The target is bacterial glutaredoxin 3.

Target sequence: MAGVVMYSSYLCVFCWIAKAMLKKKGVQYELKGVPMIMGWKPPVKNYKEMVERTGGQTTVPQIFVDGEYLGDEETMAALEKRGQLDAALKIASA

Starting binder sequence: SLRRALRRIMIEAARIATRLYRLSKASRSPRERRFYRRAAKRLNADMPRFAVEVATGPLAEELEREQ

Modelled complex:
Amino acid sequence: MAGVVMYSSYLCVFCWIAKAMLKKKGVQYELKGVPMIMGWKPPVKNYKEMVERTGGQTTVPQIFVDGEYLGDEETMAALEKRGQLDAALKIASA
Amino acid sequence: SLRRALRRIMIEAARIATRLYRLSKASRSPRERRFYRRAAKRLNADMPRFAVEVATGPLAEELEREQ
């Protein structure tokens, strides 16, 4: 099974959409929280890591498969429409 | 306090983005669906960047002073 990592924030509806797609595919994933301004220590390191690893993307969600950048929830939706999401998530085909 | 006000604004923005997304799902017009979904996406797009800028920028010192 591929190692899937998602950068995600609280209260982000598009992160919910991405999680729903991964759940429908039966994919387990790790979450890396990206900060909200709430008066406690925000995880700035995760935000900076996300920006660096994506080459400049500042939005959530962002998804990686085995350390390789896949895209956001719109990337996954486009791949699913083309019948390519399973391959991108490295899900074994029948 | 300033910290509480900023946190409240961010929560309200997230709620508005969710409502705009729900409106897109309920809209019968393709143009309206695209508009509401894009509005929700735009509203959510800057939240992490803004949170980091507040936490690491000129305002961070003031926010710490108000604690």

All structures and binding effects described here are predicted by computation, and none has been measured in the laboratory.

The first candidate carries R49Q, in the second helix of the binder, where Arg49 makes only marginal contact with target Tyr47. The mutation is computed to be unfavorable, and the starting design remains the parent sequence. The variant cannot be placed reliably on the target. So light a contact does not explain the loss, although the positive charge of arginine may contribute at longer range.

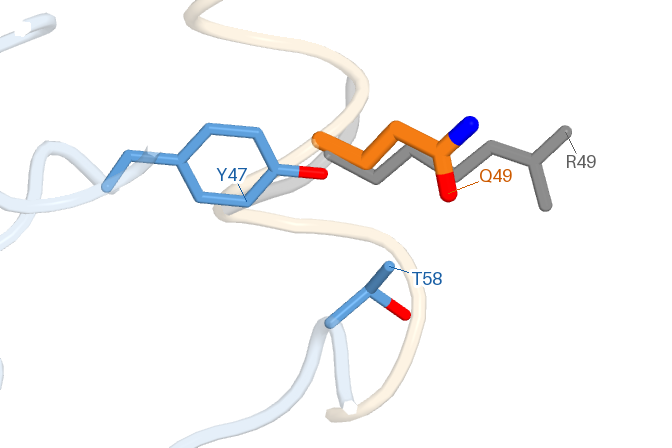
R49Q is shown with target Tyr47 and Thr58, with the old side chain in gray, the new one in orange and target residues in blue. Each close-up shows one of several predicted models, with close polar atoms joined by dashes; the text goes by what most predictions agree on, which may be fewer bonds.

A45T adds a hydroxyl and a methyl group to binder Ala45, a second-helix residue that grazes the target loop at Thr58 and Thr59. Computed binding goes down, and alanine is kept. No dependable bound structure emerges. Threonine branches at the beta carbon, right beside the backbone, and bulk at that point may be hard to accommodate against the loop.

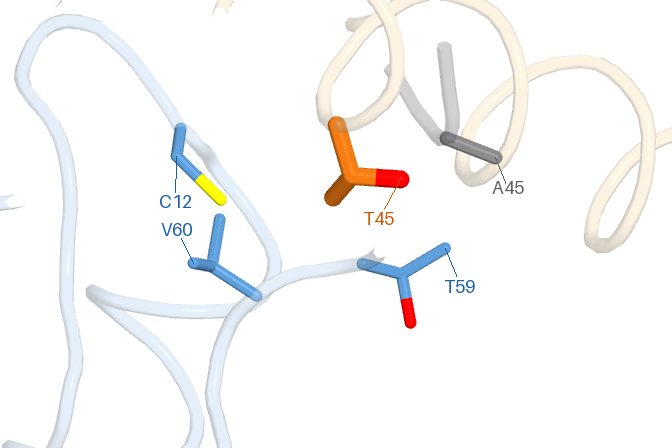
A45T is drawn alongside target Cys12, Thr59 and Val60.

In the first helix, L6M replaces binder Leu6, which has no persistent contact with the target. This candidate scores about level with the parent sequence and is not adopted. The methionine only brushes target Met38, probably burying too little surface to matter.

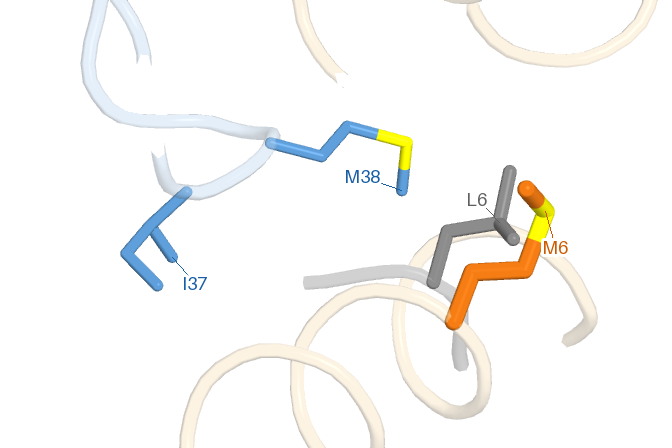
L6M appears with target Ile37 and Met38.

R49E reverses the charge of binder Arg49, the residue lying just within reach of target Tyr47. The predicted effect is strongly negative, so arginine stays. The position of the variant on the target is uncertain. Since removing the charge is unfavorable and reversing it is more so, an electrostatic preference is a reasonable inference, though no salt bridge identifies a partner.

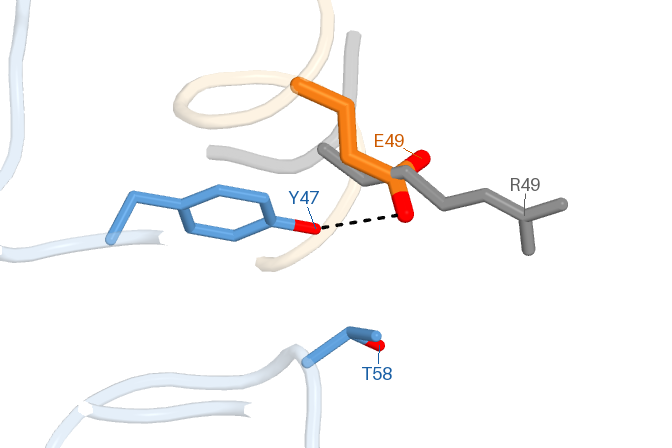
R49E is shown with target Tyr47 and Thr58.

The next candidate, M47F, puts an aromatic ring in place of binder Met47, which rests against target Met36 from the second helix. The mutation is expected to hurt and is dropped. Its contacts cannot be assigned with confidence. A flexible methionine may mold itself to the target side chain in a way that a rigid, flat ring cannot.

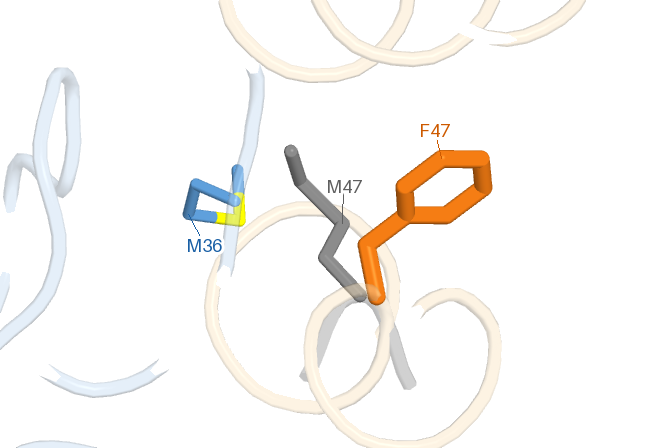
M47F is drawn with target Met36.

A40I enlarges binder Ala40, a second-helix residue lying against the ring of target Phe14. The candidate scores far below the parent sequence and is discarded. The prediction does not settle on a binding arrangement. Because a methyl group already reaches Phe14, the larger, branched isoleucine probably crowds the ring and holds the helix away.

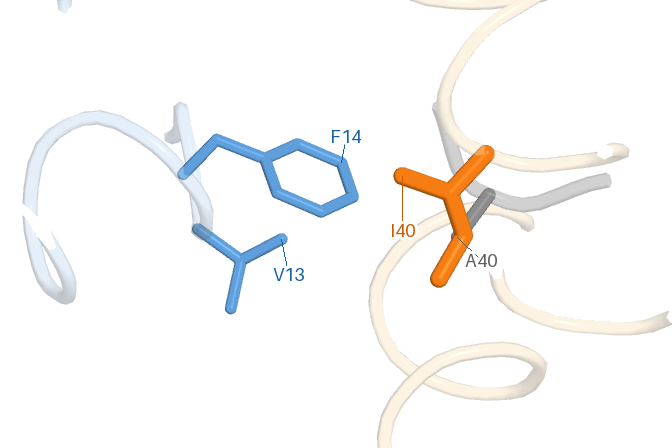
The A40I variant is overlaid on the pose of the parent sequence, with target Val13 and Phe14 drawn.

One position along, K41L replaces binder Lys41, which lies against target Phe14 and forms salt bridges with target Asp72 and Glu73. Computed binding goes down sharply, and lysine is retained. There is no reliable complex to inspect. Lysine offers both a hydrocarbon stem for the ring and a charged tip for the acidic patch, and the likely difficulty is that leucine can supply only the nonpolar part.

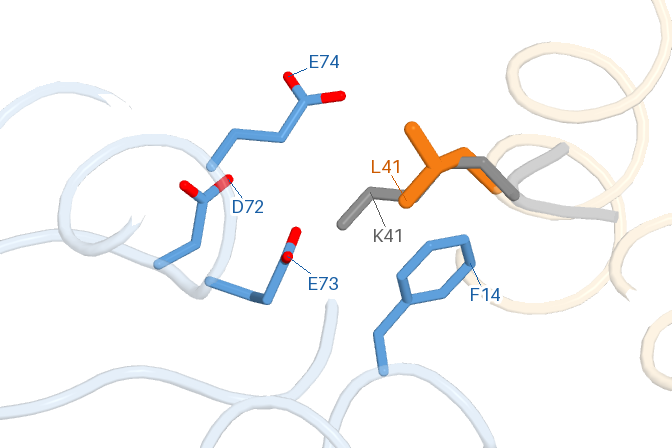
K41L appears with target Phe14, Asp72, Glu73 and Glu74.

P48I changes binder Pro48, which sits within the second helix and contacts target Tyr47. The mutation is computed to be favorable and enters the parent sequence. Ile48 keeps the tyrosine contact and also reaches target Ser9, Val34 and Val60. Elsewhere, binder Tyr21 gains contact with target Phe14, binder Arg37 with target Glu74, and binder Ala45 with target Thr59. Isoleucine plausibly fills a largely nonpolar pocket, and restoring the backbone amide hydrogen that proline lacks may also let the helix seat more evenly.

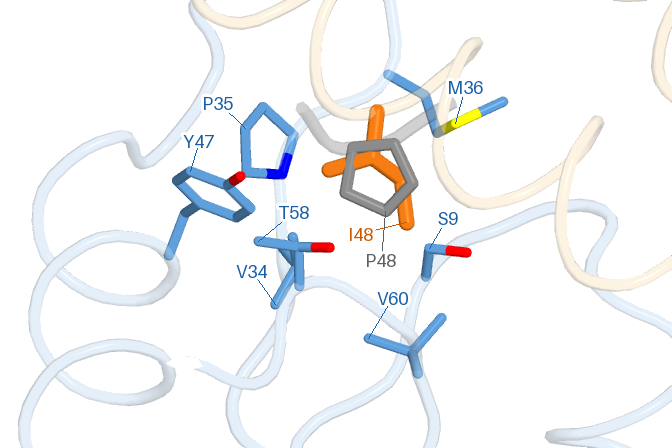
P48I is shown among target Ser9, Val34, Pro35, Met36, Tyr47, Thr58 and Val60.

I48M substitutes a longer, unbranched side chain for binder Ile48, which touches target Ser9, Val34, Tyr47 and Val60. The predicted effect is large and negative, leaving isoleucine in place. Met48 trades target Ser9 for Thr59 while keeping the other contacts, and binder Ala51 parts from target Pro35. Hydrophobicity alone seems insufficient here, and the different shape may disturb the packing of the next helical turn.

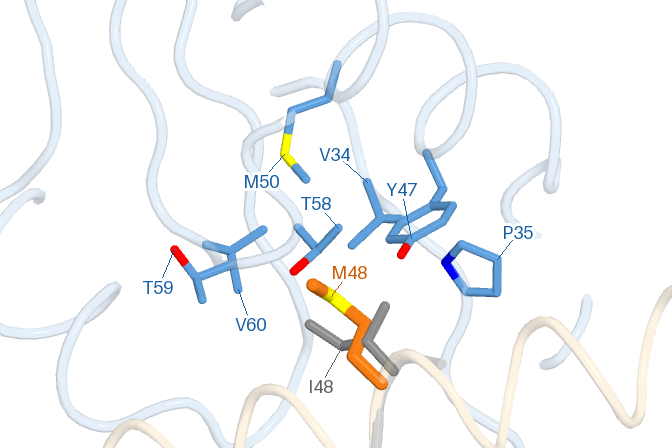
I48M is drawn with target Val34, Pro35, Tyr47, Met50, Thr58, Thr59 and Val60.

L6V shortens binder Leu6, which still makes no consistent contact with the target. Computed binding is essentially unchanged, and leucine is kept. Valine does not engage the target either, and the contact between binder Ile48 and target Ser9 lapses without evident cost. Together with L6M, this suggests that position 6 is fairly indifferent to which of these nonpolar side chains it carries.

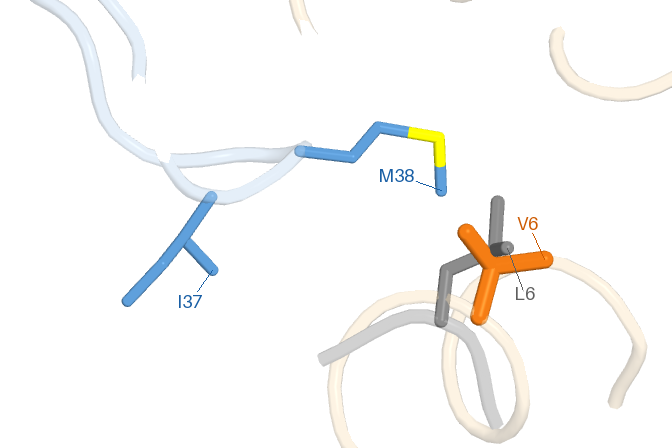
L6V is shown with target Ile37 and Met38.

With M47E, a carboxylate takes the place of the thioether of binder Met47, which leans on target Met36. This candidate scores below the parent sequence and is set aside. Glu47 has no lasting contact with the target, presumably because a charged group prefers water to a nonpolar surface. Considered alongside M47F, the result points to a need for a side chain that is both nonpolar and pliable.

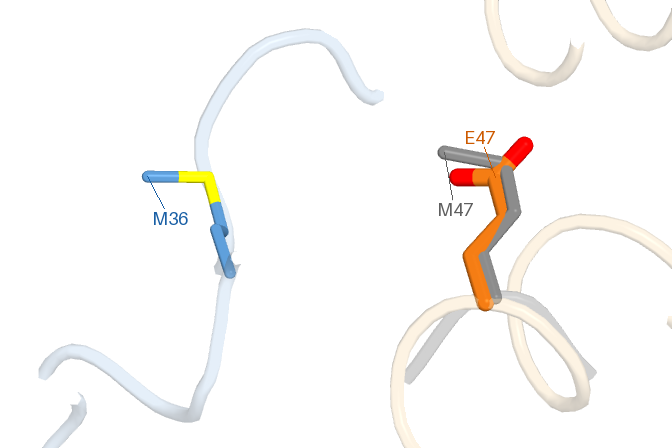
M47E appears with target Met36.

R7I exchanges binder Arg7, a first-helix residue in contact with target Met38, for a compact hydrophobic one. The predicted effect is roughly neutral, and the mutation is not carried forward. Ile7 lies against target Ile37 instead. One contact on this loop apparently compensates for the other, and the positive charge seems dispensable.

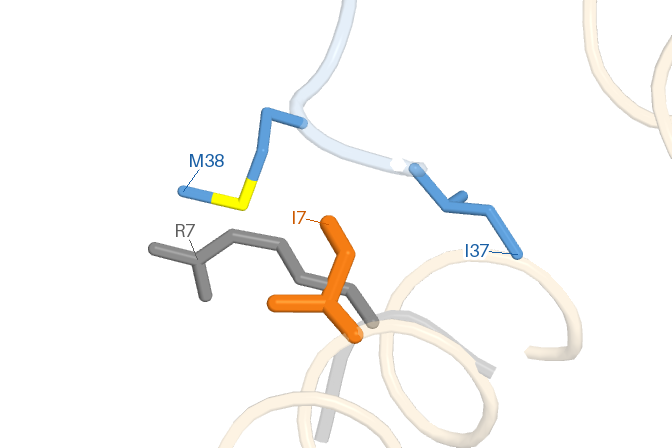
R7I is drawn alongside target Ile37 and Met38.

R37D reverses the charge of binder Arg37, a second-helix residue that lies against target Phe14 and Glu74 and forms salt bridges with target Glu73 and Glu74. The mutation is expected to hurt considerably and is rejected. Aspartate loses these interactions and sets its negative charge near Glu74. Binder Lys41 switches a salt bridge from target Asp72 to Glu74, binder Asn44 picks up target Phe14, and binder Ile48 loses target Ser9. Repulsion from the acidic patch, along with a side chain too short to cover Phe14, is the probable cause.

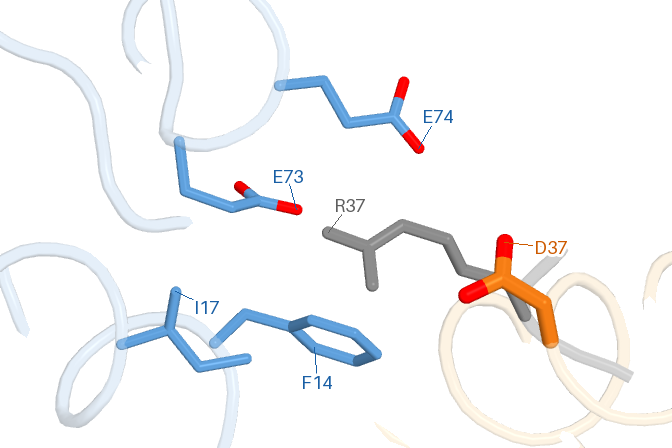
R37D is shown with target Phe14, Ile17, Glu73 and Glu74.

The candidate N44R lengthens binder Asn44, which in the parent sequence sits against target Cys12 from the middle of the second helix. It is computed to be highly unfavorable, and asparagine stays. No trustworthy bound arrangement is obtained. The helix probably passes too close to the target here to leave room for a long, charged side chain.

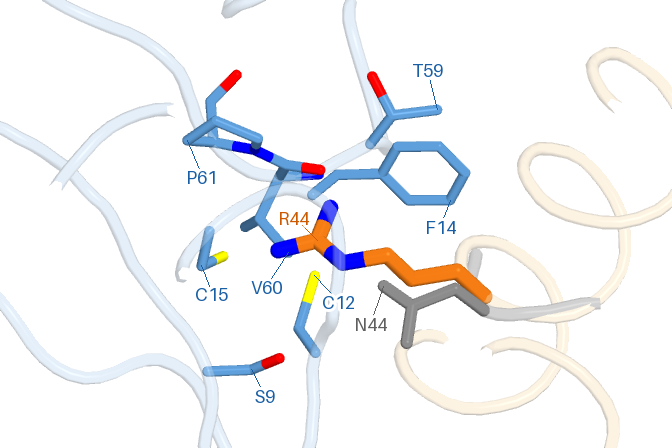
The N44R variant is overlaid on the pose of the parent sequence, with target Ser9, Cys12, Phe14, Cys15, Thr59, Val60 and Pro61 drawn.

A45E extends binder Ala45, which now rests on target Thr59. Computed binding goes up, and the mutation joins P48I in the parent sequence. Glu45 lies along target Thr58 and Thr59 and forms a hydrogen bond to Thr58. Binder Asn44 also gains contact with target Met36, while binder Ile48 loses target Ser9. Unlike the threonine tried in the starting design, glutamate is slim near the backbone and long enough to deliver a polar group to the loop, which may account for the difference.

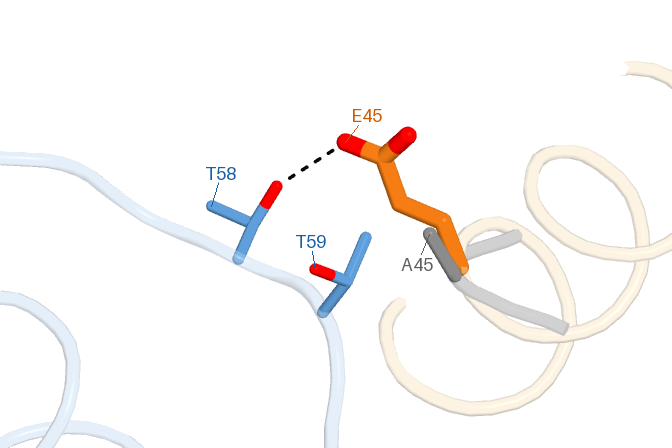
A45E appears with target Thr58 and Thr59.

I48L swaps binder Ile48, at this stage in contact with target Val34, Met36, Tyr47 and Val60, for its isomer. The candidate scores far below the parent sequence, so isoleucine is retained. Leu48 loses target Met36, as do binder Asn44 and Ala51, and binder Thr18 separates from target Val13, although binder Val52 gains target Pro35. Moving the branch point by a single carbon seems enough to alter how the binder sits against the target.

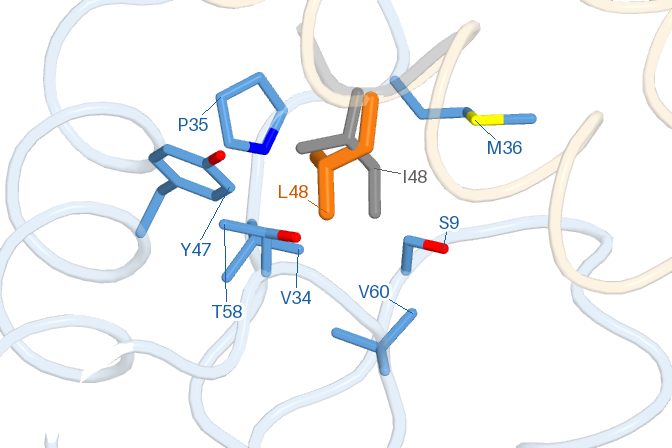
I48L is shown among target Ser9, Val34, Pro35, Met36, Tyr47, Thr58 and Val60.

At the same site, I48D introduces a short acidic residue where binder Ile48 meets target Val34, Met36, Tyr47 and Val60. The predicted effect is strongly negative, and the parent sequence is unchanged. The variant has no well-defined placement. Burying a carboxylate among mostly nonpolar side chains would strip it of water with little compensation, which is the likely penalty.

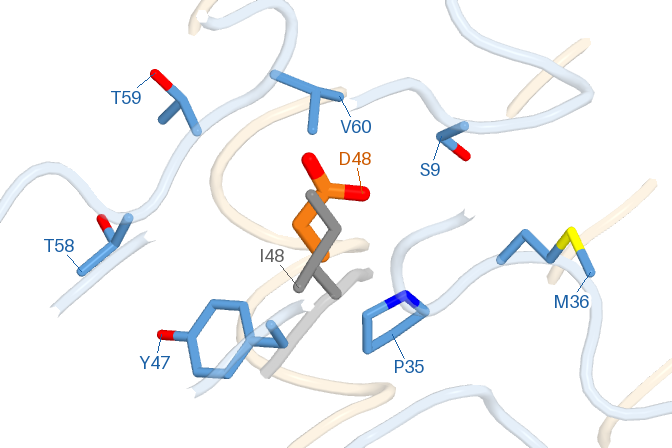
I48D is drawn with target Ser9, Pro35, Met36, Tyr47, Thr58, Thr59 and Val60.

R37Y puts a neutral aromatic residue in place of binder Arg37, which contacts target Phe14 and pairs with the charges of target Glu73 and Glu74. The mutation is expected to help and is added to the parent sequence. Tyr37 lies against Phe14 and Glu74 and forms a hydrogen bond to Glu73. Binder Val52 gains target Pro35, while binder Tyr21 loses target Phe14. Read with R37D, this suggests that the position needs reach and a hydrogen-bond donor more than a positive charge, and that a ring may cover Phe14 better than arginine does.

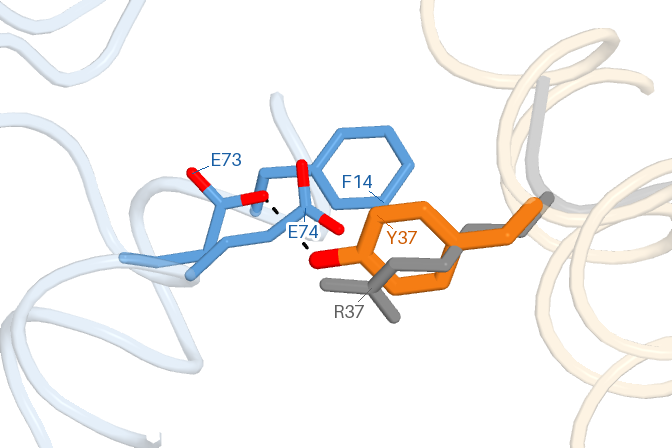
R37Y appears with target Phe14, Glu73 and Glu74.

E45P replaces binder Glu45, which runs along target Thr58 and Thr59 and is hydrogen-bonded to Thr58. Computed binding goes down steeply, and glutamate is kept. Proline still touches both threonines but cannot make the hydrogen bond. Neighboring binder Asn44 leaves target Met36 for Thr59 and forms a hydrogen bond to the backbone of target Val60. The lost bond to Thr58 and the strain of a proline within a helix probably outweigh these new contacts.

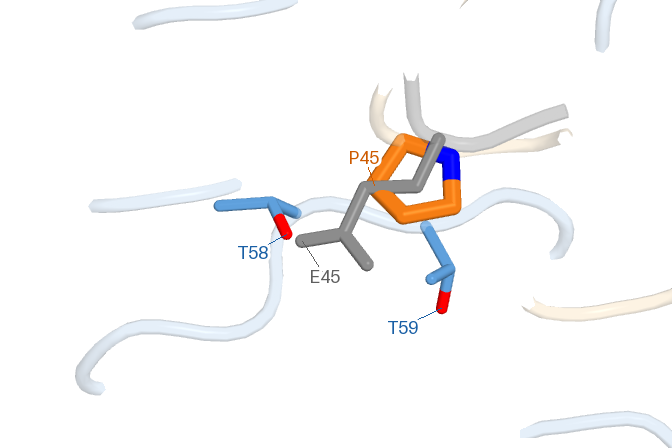
E45P is shown with target Thr58 and Thr59.

The best design overall combines P48I, A45E and R37Y. Its predicted binding is far above that of the starting design, and its interface is modeled with confidence.

Final binder sequence: SLRRALRRIMIEAARIATRLYRLSKASRSPRERRFYYRAAKRLNEDMIRFAVEVATGPLAEELEREQ

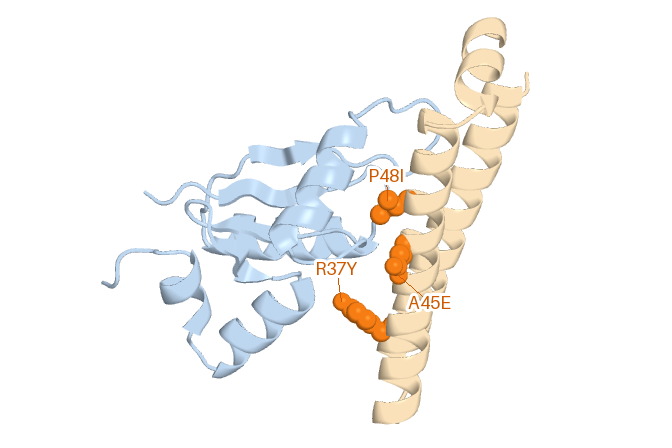
The whole final complex is shown with the target in pale blue, the binder in pale orange and the side chains changed by R37Y, A45E and P48I as orange spheres.

For this target, the predictions favor a binder whose second helix matches an acidic patch, a threonine loop and a nonpolar pocket in turn. Beside target Phe14 and the acidic stretch from Asp72 to Glu74, the preferred side chains combine a nonpolar body with a hydrogen-bonding or positive tip, as binder Tyr37 and Lys41 do. At target Thr58 and Thr59, the preference is for a polar residue with reach, such as binder Glu45. The pocket lined by target Val34, Met36, Tyr47 and Val60 favors isoleucine at binder position 48 over every alternative tried, including the similarly sized leucine and methionine. Around these anchors, the binder is predicted to do best with a small Ala40, a compact Asn44, a flexible Met47 against target Met36 and a positive Arg49.

The first helix adds contacts with target Leu11, Val13, Ile17, Ile37 and Met38, but only binder positions 6 and 7 are varied there, and both tolerate the nonpolar replacements tried. In the second helix, the predictions argue against acidic residues at positions 37, 47, 48 and 49, loss of the positive charge at 41 or 49, added bulk at 40 or 44, a rigid ring at 47, threonine at 45, and proline at 45 or 48.